A phenylalanine on a helix of ToxN, the toxin of a type III toxin-antitoxin system from Pasteurellaceae, offers its ring amid a stretch of hydrophobic and charged side chains. Our binder for this site is a nanobody, numbered sequentially along its chain, as is the target.

Target sequence: MNDKLKLYRVTDHYLDFLREVKPKIPMNKDNGKNRPFVGIVLSINGMKYIAPLSSKKGKGQSDFKVKIGNEQKATVRFAYMFPLVNSALVDIDYTKEFQLDFKYTALLINEDLYINQHKDRIHEIATKTYTNTVTKRFGFENFCRDFAKLEDRSKSYIME

Starting nanobody: QVQLVESGGGLVQAGGSLRLSCAASGRTSSILAMGWFRQAPGKEREFVAVVLWDGGRTDYAHSVKGRFTISRDNAKNTVYLQMNSLKPEDTAVYYCAVLGGGPDGRSYLYWGQGTQVTVSS

Folding the sequences together gives this model.
Amino acid sequence: MNDKLKLYRVTDHYLDFLREVKPKIPMNKDNGKNRPFVGIVLSINGMKYIAPLSSKKGKGQSDFKVKIGNEQKATVRFAYMFPLVNSALVDIDYTKEFQLDFKYTALLINEDLYINQHKDRIHEIATKTYTNTVTKRFGFENFCRDFAKLEDRSKSYIME
Amino acid sequence: QVQLVESGGGLVQAGGSLRLSCAASGRTSSILAMGWFRQAPGKEREFVAVVLWDGGRTDYAHSVKGRFTISRDNAKNTVYLQMNSLKPEDTAVYYCAVLGGGPDGRSYLYWGQGTQVTVSS
């Protein structure tokens, strides 16, 4: 049995650091039109990764469909996961989040519940996505992030 | 499509207690969460507490933690807010909110009409 998965945000400083070498790494947003990054953290190949939780309804083999009831409401997207260090993680302040956007926050916590009911499947998809990408099998390297390059970048991160 | 009726408000002395109730009716088969907000005159509506309909997880505003308790009765589609150790700054109109599914598969936030809570010093 895998440990409980937890949702996190990521610091602007770390996201900007990764974006210097990979400009498609997301940015956090506060204005209500683009939501700040949120994802689940897992260990893959001895490294800490964060996989984004997106409201888009992804259907790929590197996606985990997050359902509320019988309807997909979100997707954990392992193609877009990236490595990070503990200092880049930001705990979610749910009290503040409920004040800012009650609907989004209530959906997010319902999705977290579903995610934790499927921890083994989540780890399976993440590991398969990583392995197939780094070994260049089944075309995964064509739509996934360059995990090896991002791992090298992450190792040089210094919190300033 | 969801109607909410709050009850239990009133006038109470500081240090006292009140219990608010909110009953949901109409399209209730897809309730995801219910909660409470409050609004004092001249201020923005403020989050107070929430309970998730599946699993029963709760969260609270920092200003009410330890004093207020939210609970649910799924069979009655009703949420409660037990308010203890009330302070004058808790004076507000309390609104029930429900996050529920609409006919288009999207989630919608529905509001009650509010119940007045007045805490005298």
């Amino acid at each position: 049995m895998n440990d409980k998965l937890k949702l996190y945000r990521v610091t602007d400083h770390y996201l900007d650091f990764l974006r210097e070498v990979k400009p498609k790494i997301p940015m956090n947003k506060d204005n209500g039109k683009n939501r700040p990054f949120v994802g689940i953290v897992l260990s893959i190949n001895g490294m800490k990764y964060i996989a984004p939780l997106s409201s888009k309804k992804g259907k790929g083999q590197s996606d985990f469909k997050v359902k509320i009831g019988n309807e997909q409401k979100a997707t954990v997207r392992f193609a877009y996961m990236f490595p990070l260090v503990n200092s880049a993680l930001v705990d979610i302040d749910y009290t503040k989040e409920f004040q800012l956007d009650f609907k989004y926050t209530a959906l997010l916590i319902n999705e977290d519940l579903y995610i934790n009911q499927h921890k083994d499947r989540i780890h399976e998809i993440a590991t398969k996505t990583y392995t197939n990408t780094v070994t260049k099998r089944f075309g995964f390297e064509n739509f996934c992030r360059d995990f090896a390059k991002l791992e090298d970048r992450s190792k040089s991160y210094i919190m300033e | 499509q969801v109607q909410l009726v709050e009850s239990g408000g009133g006038l109470v002395q500081a240090g006292g207690s009140l219990r608010l109730s909110c009953a949901a009716s109409g399209r209730t088969s897809s309730i995801l969460a219910m909660g409470w907000f409050r609004q004092a005159p001249g201020k923005e509506r403020e989050f107070v507490a929430v309970v998730l309909w599946d699993g029963g997880r709760t969260d609270y505003a920092h200003s009410v933690k330890g004093r207020f308790t939210i609970s649910r009765d799924n069979a009655k589609n009703t949420v409660y807010l037990q308010m203890n150790s009330l302070k004058p700054e808790d004076t507000a109109v309390y609104y029930c909110a429900v996050l529920g599914g609409g006919p288009d598969g999207r989630s919608y936030l529905y509001w009650g009409q509010g119940t007045q809570v007045t805490v005298s010093s």

Every structure and binding outcome here comes from a prediction model, and none from an assay. The phenylalanine is the target's F102, with F98, K103, A106, L107 and I109 as helical neighbours, while I68 and K73 lie on strands. All mutations are in the binder, and each variant is compared with the parent, the best design so far.

Problem. Do G35F, L52T and R106K together favour or disfavour binding? In the parent, G35 in CDR1 grazes the target's F102, L52 in CDR2 rests on its I109, and R106 in CDR3 brushes its K73.

Solution. They disfavour predicted binding, so the parent stays. The nanobody docks differently: F35 meets the target's I109, T52 meets F102, and K106 pairs with D91 but approaches the like-charged K6. A ring replacing glycine may force the shift, though no mutation is tested alone.

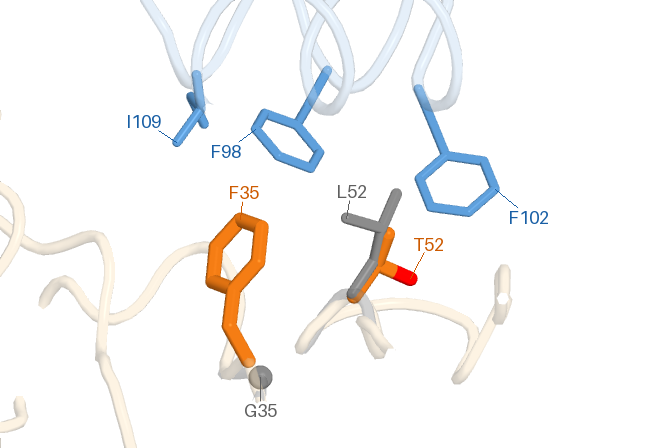
L52T and G35F near target F98, F102 and I109, with the old binder laid onto the new pose, old side chains gray, new ones orange and target residues blue. Here and below, any dashes link polar atoms that lie close in one sampled model; only those that persist from model to model count as bonds in the text.

Problem. How should a variant with G35N, R106L and L109F rank against the parent? G35 and R106 only skim the target's F102 and K73, respectively, while L109 in CDR3 leans on F102.

Solution. Far below it in predicted binding. The model finds no reliable placement, so contacts cannot tell us which mutation is responsible.

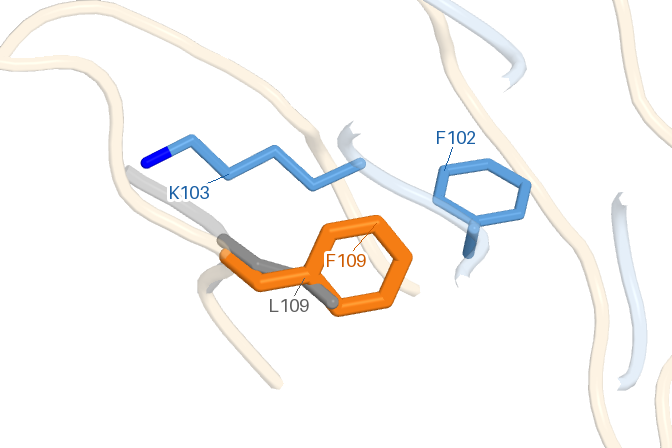
L109F beside target F102 and K103, with the variant laid onto the parent's pose.

Problem. Does G105H make the binder stickier? This CDR3 glycine hydrogen-bonds through the backbone to the target's K73.

Solution. No, it is predicted to be about equally sticky, and we keep the parent. Histidine preserves the backbone bond and adds packing and a hydrogen bond with the target's E71, while the binder's L52 reaches N110. Exposed polar bonds may gain little over bonds to water.

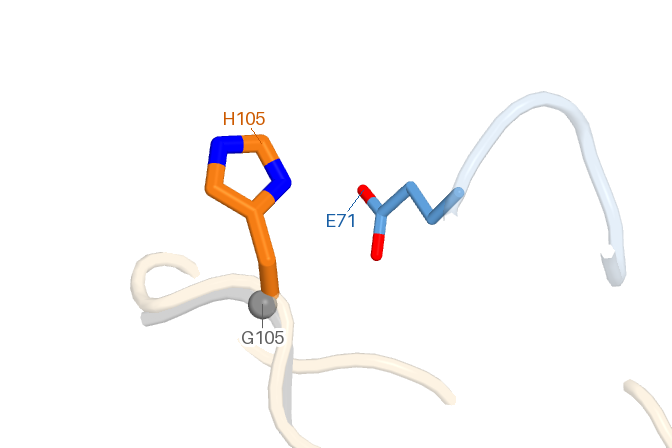
G105H beside target E71.

Problem. Might R57L be expected to bind more poorly? R57 in CDR2 lies against the target's I109.

Solution. Yes, poorer binding is expected. Leucine holds no lasting contact, and the binder's D54 loses the target's L113. Although I109 is hydrophobic, touching it from here probably takes arginine's longer reach.

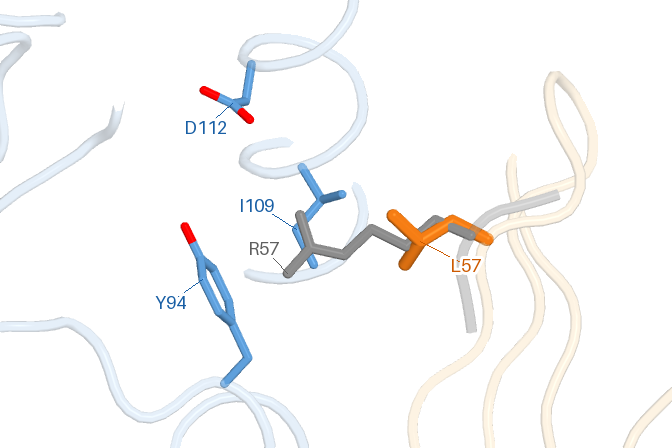
R57L with target Y94, I109 and D112.

Problem. True or false: V50L makes the nanobody a weaker binder. V50 in CDR2 sits against the target's F98 and F102.

Solution. True, it is predicted to be far weaker, with no dependable docking. Leucine adds just one carbon but branches farther out, which suggests that the space beside these rings is closely fitted.

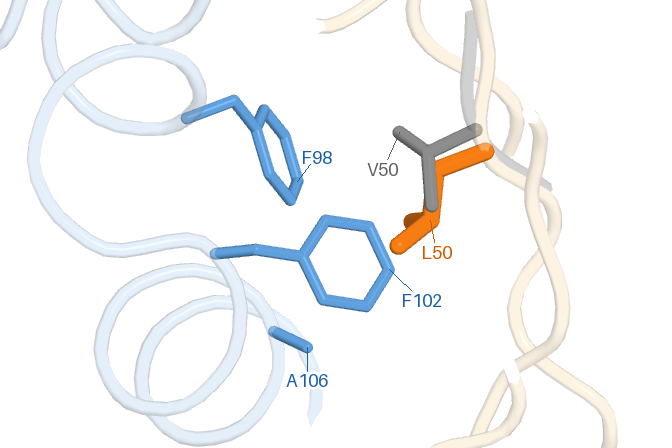
V50L with target F98, F102 and A106.

Problem. In the model, do L99F and G105F tighten or loosen the complex? L99 in CDR3 touches the target's K103, A106 and L107, and G105 makes its backbone bond to K73.

Solution. They loosen it greatly, leaving the modelled placement uncertain. Since position 105 tolerates histidine, crowding at 99 is the likelier cause, but this pair cannot prove it.

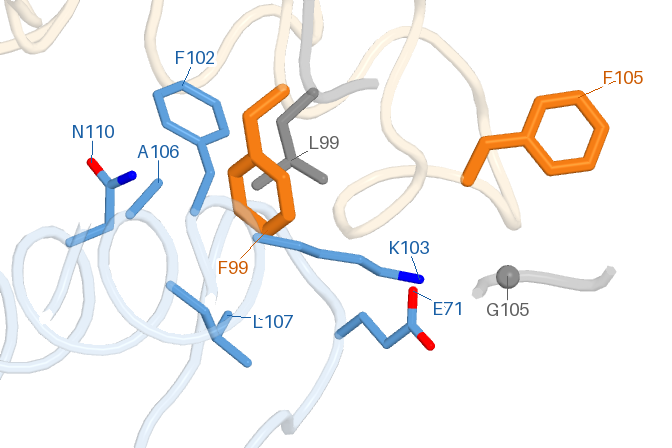
L99F and G105F with target E71, F102, K103, A106, L107 and N110.

Problem. Does L52S favour or disfavour binding? The leucine rests on the target's I109.

Solution. It favours predicted binding, and this variant becomes the parent. Serine only brushes the target's I109, N110 and L113, and the binder's D54 slips off L113, but L32 in CDR1 gains a backbone hydrogen bond to N110. Removing bulk plausibly lets the neighbouring loop settle against the helix.

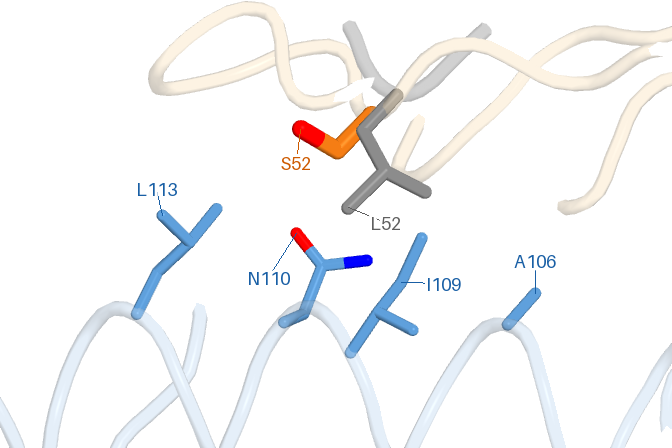
L52S with target A106, I109, N110 and L113.

Problem. Where should a variant with L32S, D54Y and R57L rank? L32 touches the target's I68 and bonds to N110, and D54 skims N110 and L113. In this parent, R57 lies along the target's Y94 and I109 and forms a salt bridge with D112.

Solution. Far below the parent, with no convincing predicted complex. R57L is already unfavourable alone, and shrinking L32 or enlarging D54 may add to the cost.

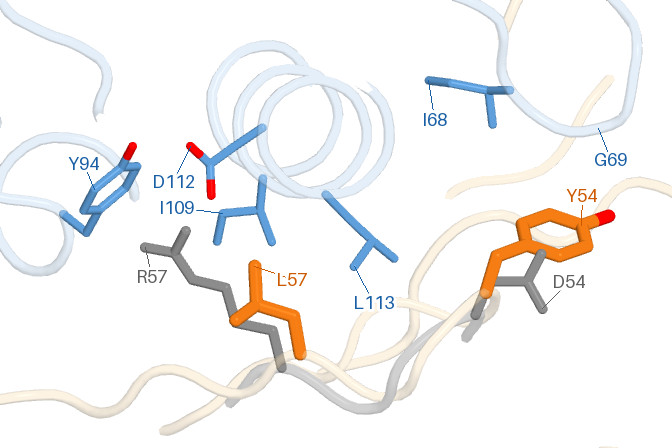
R57L and D54Y with target I68, Y94, I109, D112 and L113.

Problem. Do L32E, S52K and D59P make the binder stickier? L32 holds the target's I68 and N110, S52 lightly touches I109, N110 and L113, and D59 in CDR2 meets F98.

Solution. No, it is predicted to be much less sticky, and the model cannot settle on a placement. Charge beside the target's I68, renewed bulk at 52 and proline's backbone constraint are all possible causes.

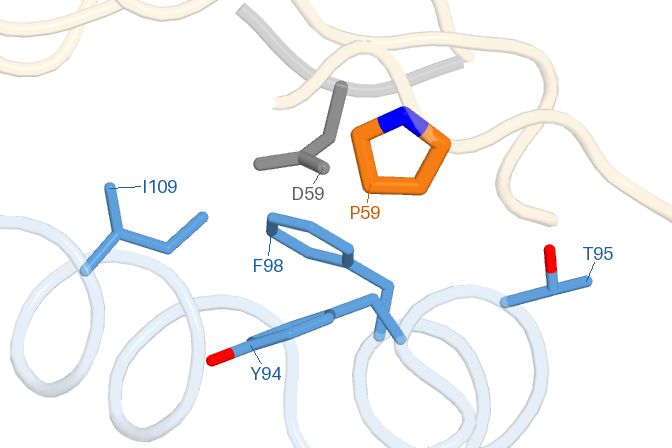
D59P with target Y94, T95, F98 and I109.

Problem. Might the CDR3 mutations G100Q, S107L and L109E be expected to weaken binding? G100 has no regular partner, S107 makes a backbone hydrogen bond to the target's K103, and L109 leans on its F102.

Solution. No, this variant should bind better by prediction, and we carry all three forward. The binder's L107 nestles against the target's K103 and L107, E109 keeps F102 and hydrogen-bonds to the K103 backbone, and Q100 still lacks a steady partner. Around the target's rings, the binder's F37 gains F98, and A97 and L99 gain F102, while F47 and V50 lose F102. A firmer CDR3 grip near K103 is a reasonable explanation, though the credit cannot be divided.

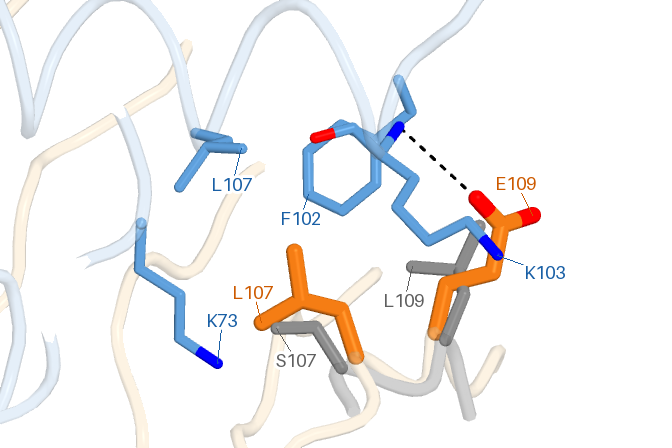
S107L and L109E with target K73, F102, K103 and L107.

Problem. True or false: S52D weakens binding. The serine makes only glancing contact with the target's I109, N110 and L113.

Solution. True, predicted binding falls sharply. Aspartate does touch the target's I109 and hydrogen-bond to N110, but the binder's F37 loses F98, its L99 loses the target's L107, and its own L107 loses K103. A larger, charged group here may pay to shed water and nudge the rest of the interface out of place.

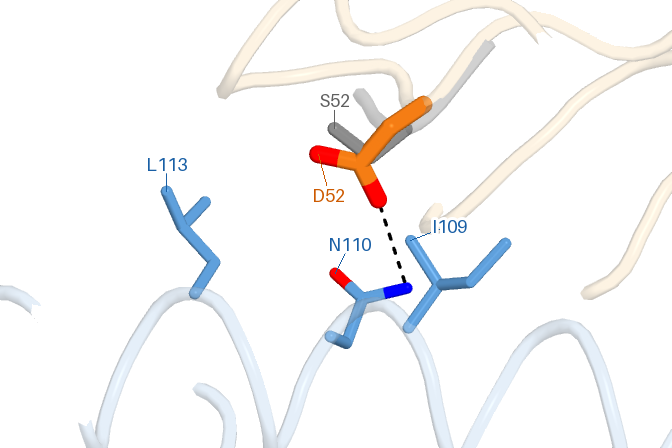
S52D with target I109, N110 and L113.

Problem. Does L107I tighten or loosen the modelled complex? The binder's leucine lies against the target's K103 and L107.

Solution. It loosens it greatly. Isoleucine keeps both partners and adds a backbone bond to the target's K103, while the binder's E109 loses its bond to that residue's backbone. Branching nearer the main chain may distort CDR3, but the contacts hardly explain so large a drop.

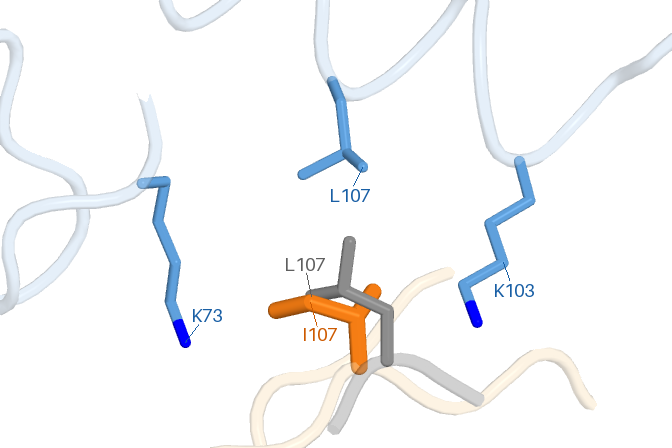
L107I with target K73, K103 and L107.

Problem. Do A33S and R57N favour or disfavour binding? A33 in CDR1 grazes the target's A106 and N110, while R57 spans I109 and L113 and pairs with D112.

Solution. They strongly disfavour predicted binding, and no trustworthy arrangement emerges. Asparagine lacks arginine's length and charge, a likely cost, though serine's share is unknown.

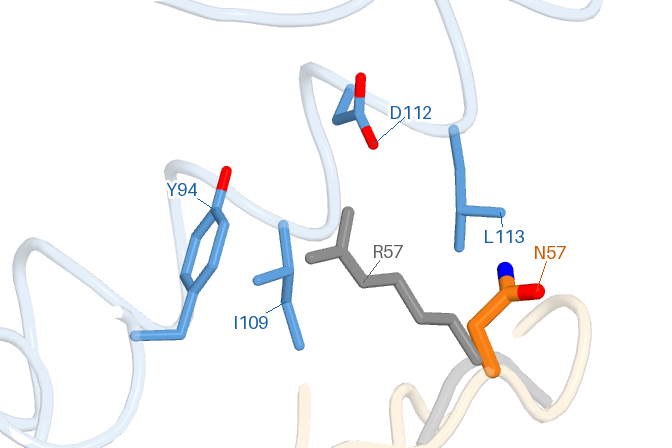
R57N with target Y94, I109, D112 and L113, the variant laid onto the parent's pose.

Problem. How should a variant with L99A and G101I rank? L99 touches the target's F102, K103, A106 and L107, while G101 in CDR3 has no stable contact.

Solution. Above the parent in predicted binding, so it takes over. A99 keeps the target's F102 and K103, I101 reaches I68 and K73, and the binder's L32 now rests on the target's A106, L107 and N110. Alanine seems to make room for L32 while isoleucine extends the interface onto the strands, but neither is tested alone.

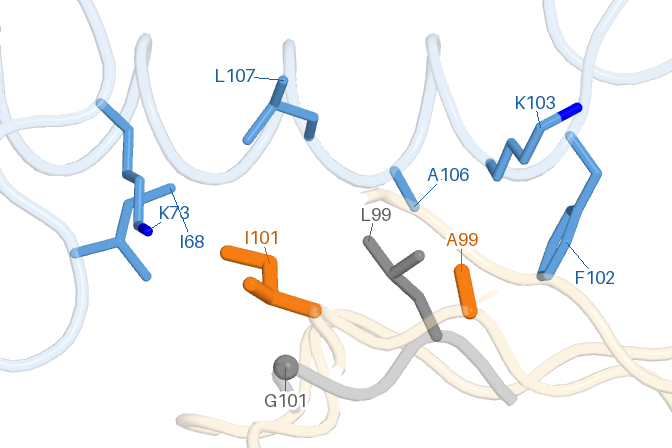
L99A and G101I with target I68, K73, F102, K103, A106 and L107.

Problem. Do R57K, A99L and E109L make the binder stickier? R57 covers the target's Y94, I109 and L113 and pairs with D112, and A99 touches F102 and K103. E109 touches those too and bonds to the K103 backbone, although it lies near the like-charged D101.

Solution. No, it is predicted to be far less sticky. K57 keeps the salt bridge and the target's I109 but loses Y94 and L113, and L109 retains only F102. L99 meets the target's K103 and A106, while the binder's L32 loses the target's A106 and L107, suggesting that these leucines compete for space. Small gains elsewhere evidently do not compensate.

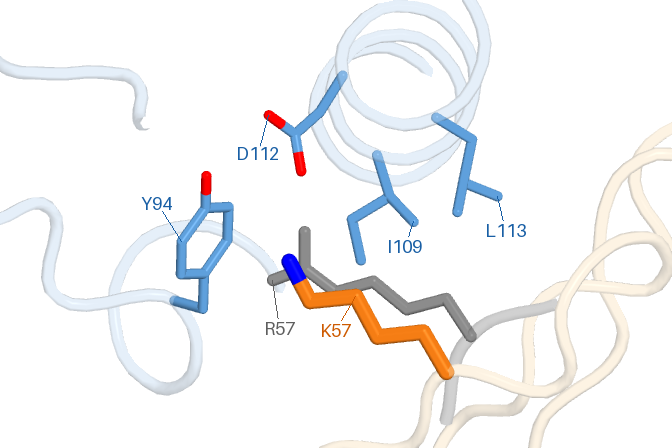
R57K with target Y94, I109, D112 and L113.

Problem. Might a variant with G35S, R57L and L107A be expected to bind more poorly? G35 skims the target's F102, R57 engages Y94, I109, D112 and L113, and the binder's L107 meets the target's K103 and L107.

Solution. Yes, poorer binding is expected. S35 reaches the target's F102, but L57 keeps only I109 and A107 only the target's L107. The binder's V50 and D59 also lose F102 and F98, respectively. Shortening two well-connected side chains probably outweighs the added contact.

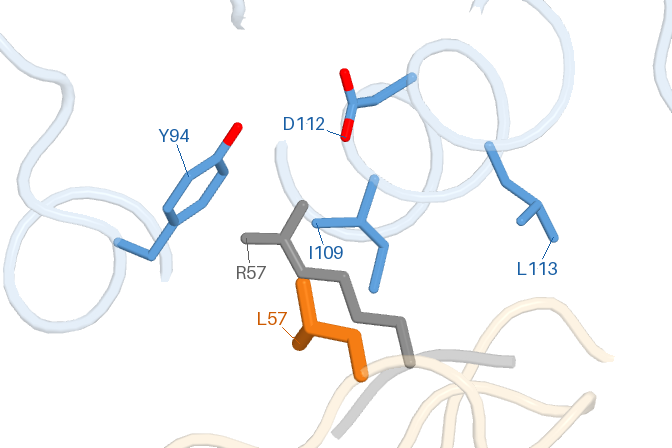
R57L with target Y94, I109, D112 and L113.

Problem. True or false: A33L and L107Y make a weaker binder. A33 brushes the target's F102 and A106, and the binder's L107 lies against the target's K103 and L107.

Solution. True, it is predicted to be weaker. L33 reaches the target's F98, F102, A106 and I109, and the binder's W111 gains F102. However, Y107 loses K103, and the binder's L32, V50 and R57 lose the target's L107, F102 and Y94, respectively. The added bulk appears to displace established contacts.

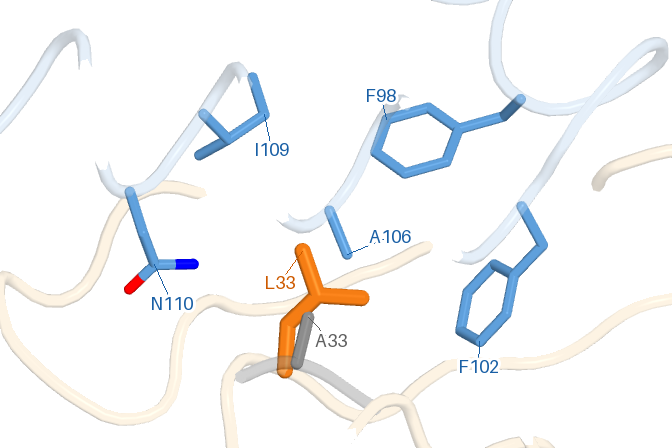
A33L with target F98, F102, A106, I109 and N110.

The best design is therefore the L99A and G101I variant, which also inherits L52S, G100Q, S107L and L109E. Its predicted binding is far better than that of the starting nanobody, and the model is confident of its interface.

Final nanobody: QVQLVESGGGLVQAGGSLRLSCAASGRTSSILAMGWFRQAPGKEREFVAVVSWDGGRTDYAHSVKGRFTISRDNAKNTVYLQMNSLKPEDTAVYYCAVAQIGPDGRLYEYWGQGTQVTVSS

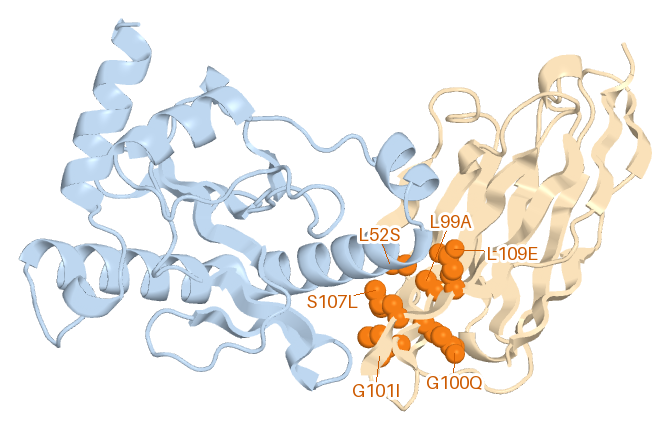
The whole final complex, with the target pale blue, the binder pale orange and side chains that differ from the start as orange spheres.

What does this target want? The predictions favour a close hydrophobic fit around its F98 and F102, supplied by the binder's framework F37 and F47 with V50, A97 and A99. They favour arginine at binder position 57, long enough to cover the target's Y94, I109 and L113 and charged to pair with D112. Small residues at 52 and 99 appear to let the binder's L32 engage the target's A106, L107 and N110. In CDR3, the favoured combination puts isoleucine at 101 against the target's I68 and K73, leucine at 107 against its K103 and L107, and glutamate at 109 bonded to the K103 backbone.

The clearest things to avoid, by prediction, are leucine at binder positions 50 and 57, aspartate at 52 and isoleucine at 107. Extra bulk at 33, 35 and 99 is also suspect, though seen only in combinations. On this surface, a new contact seems worth having only if the existing fit survives it.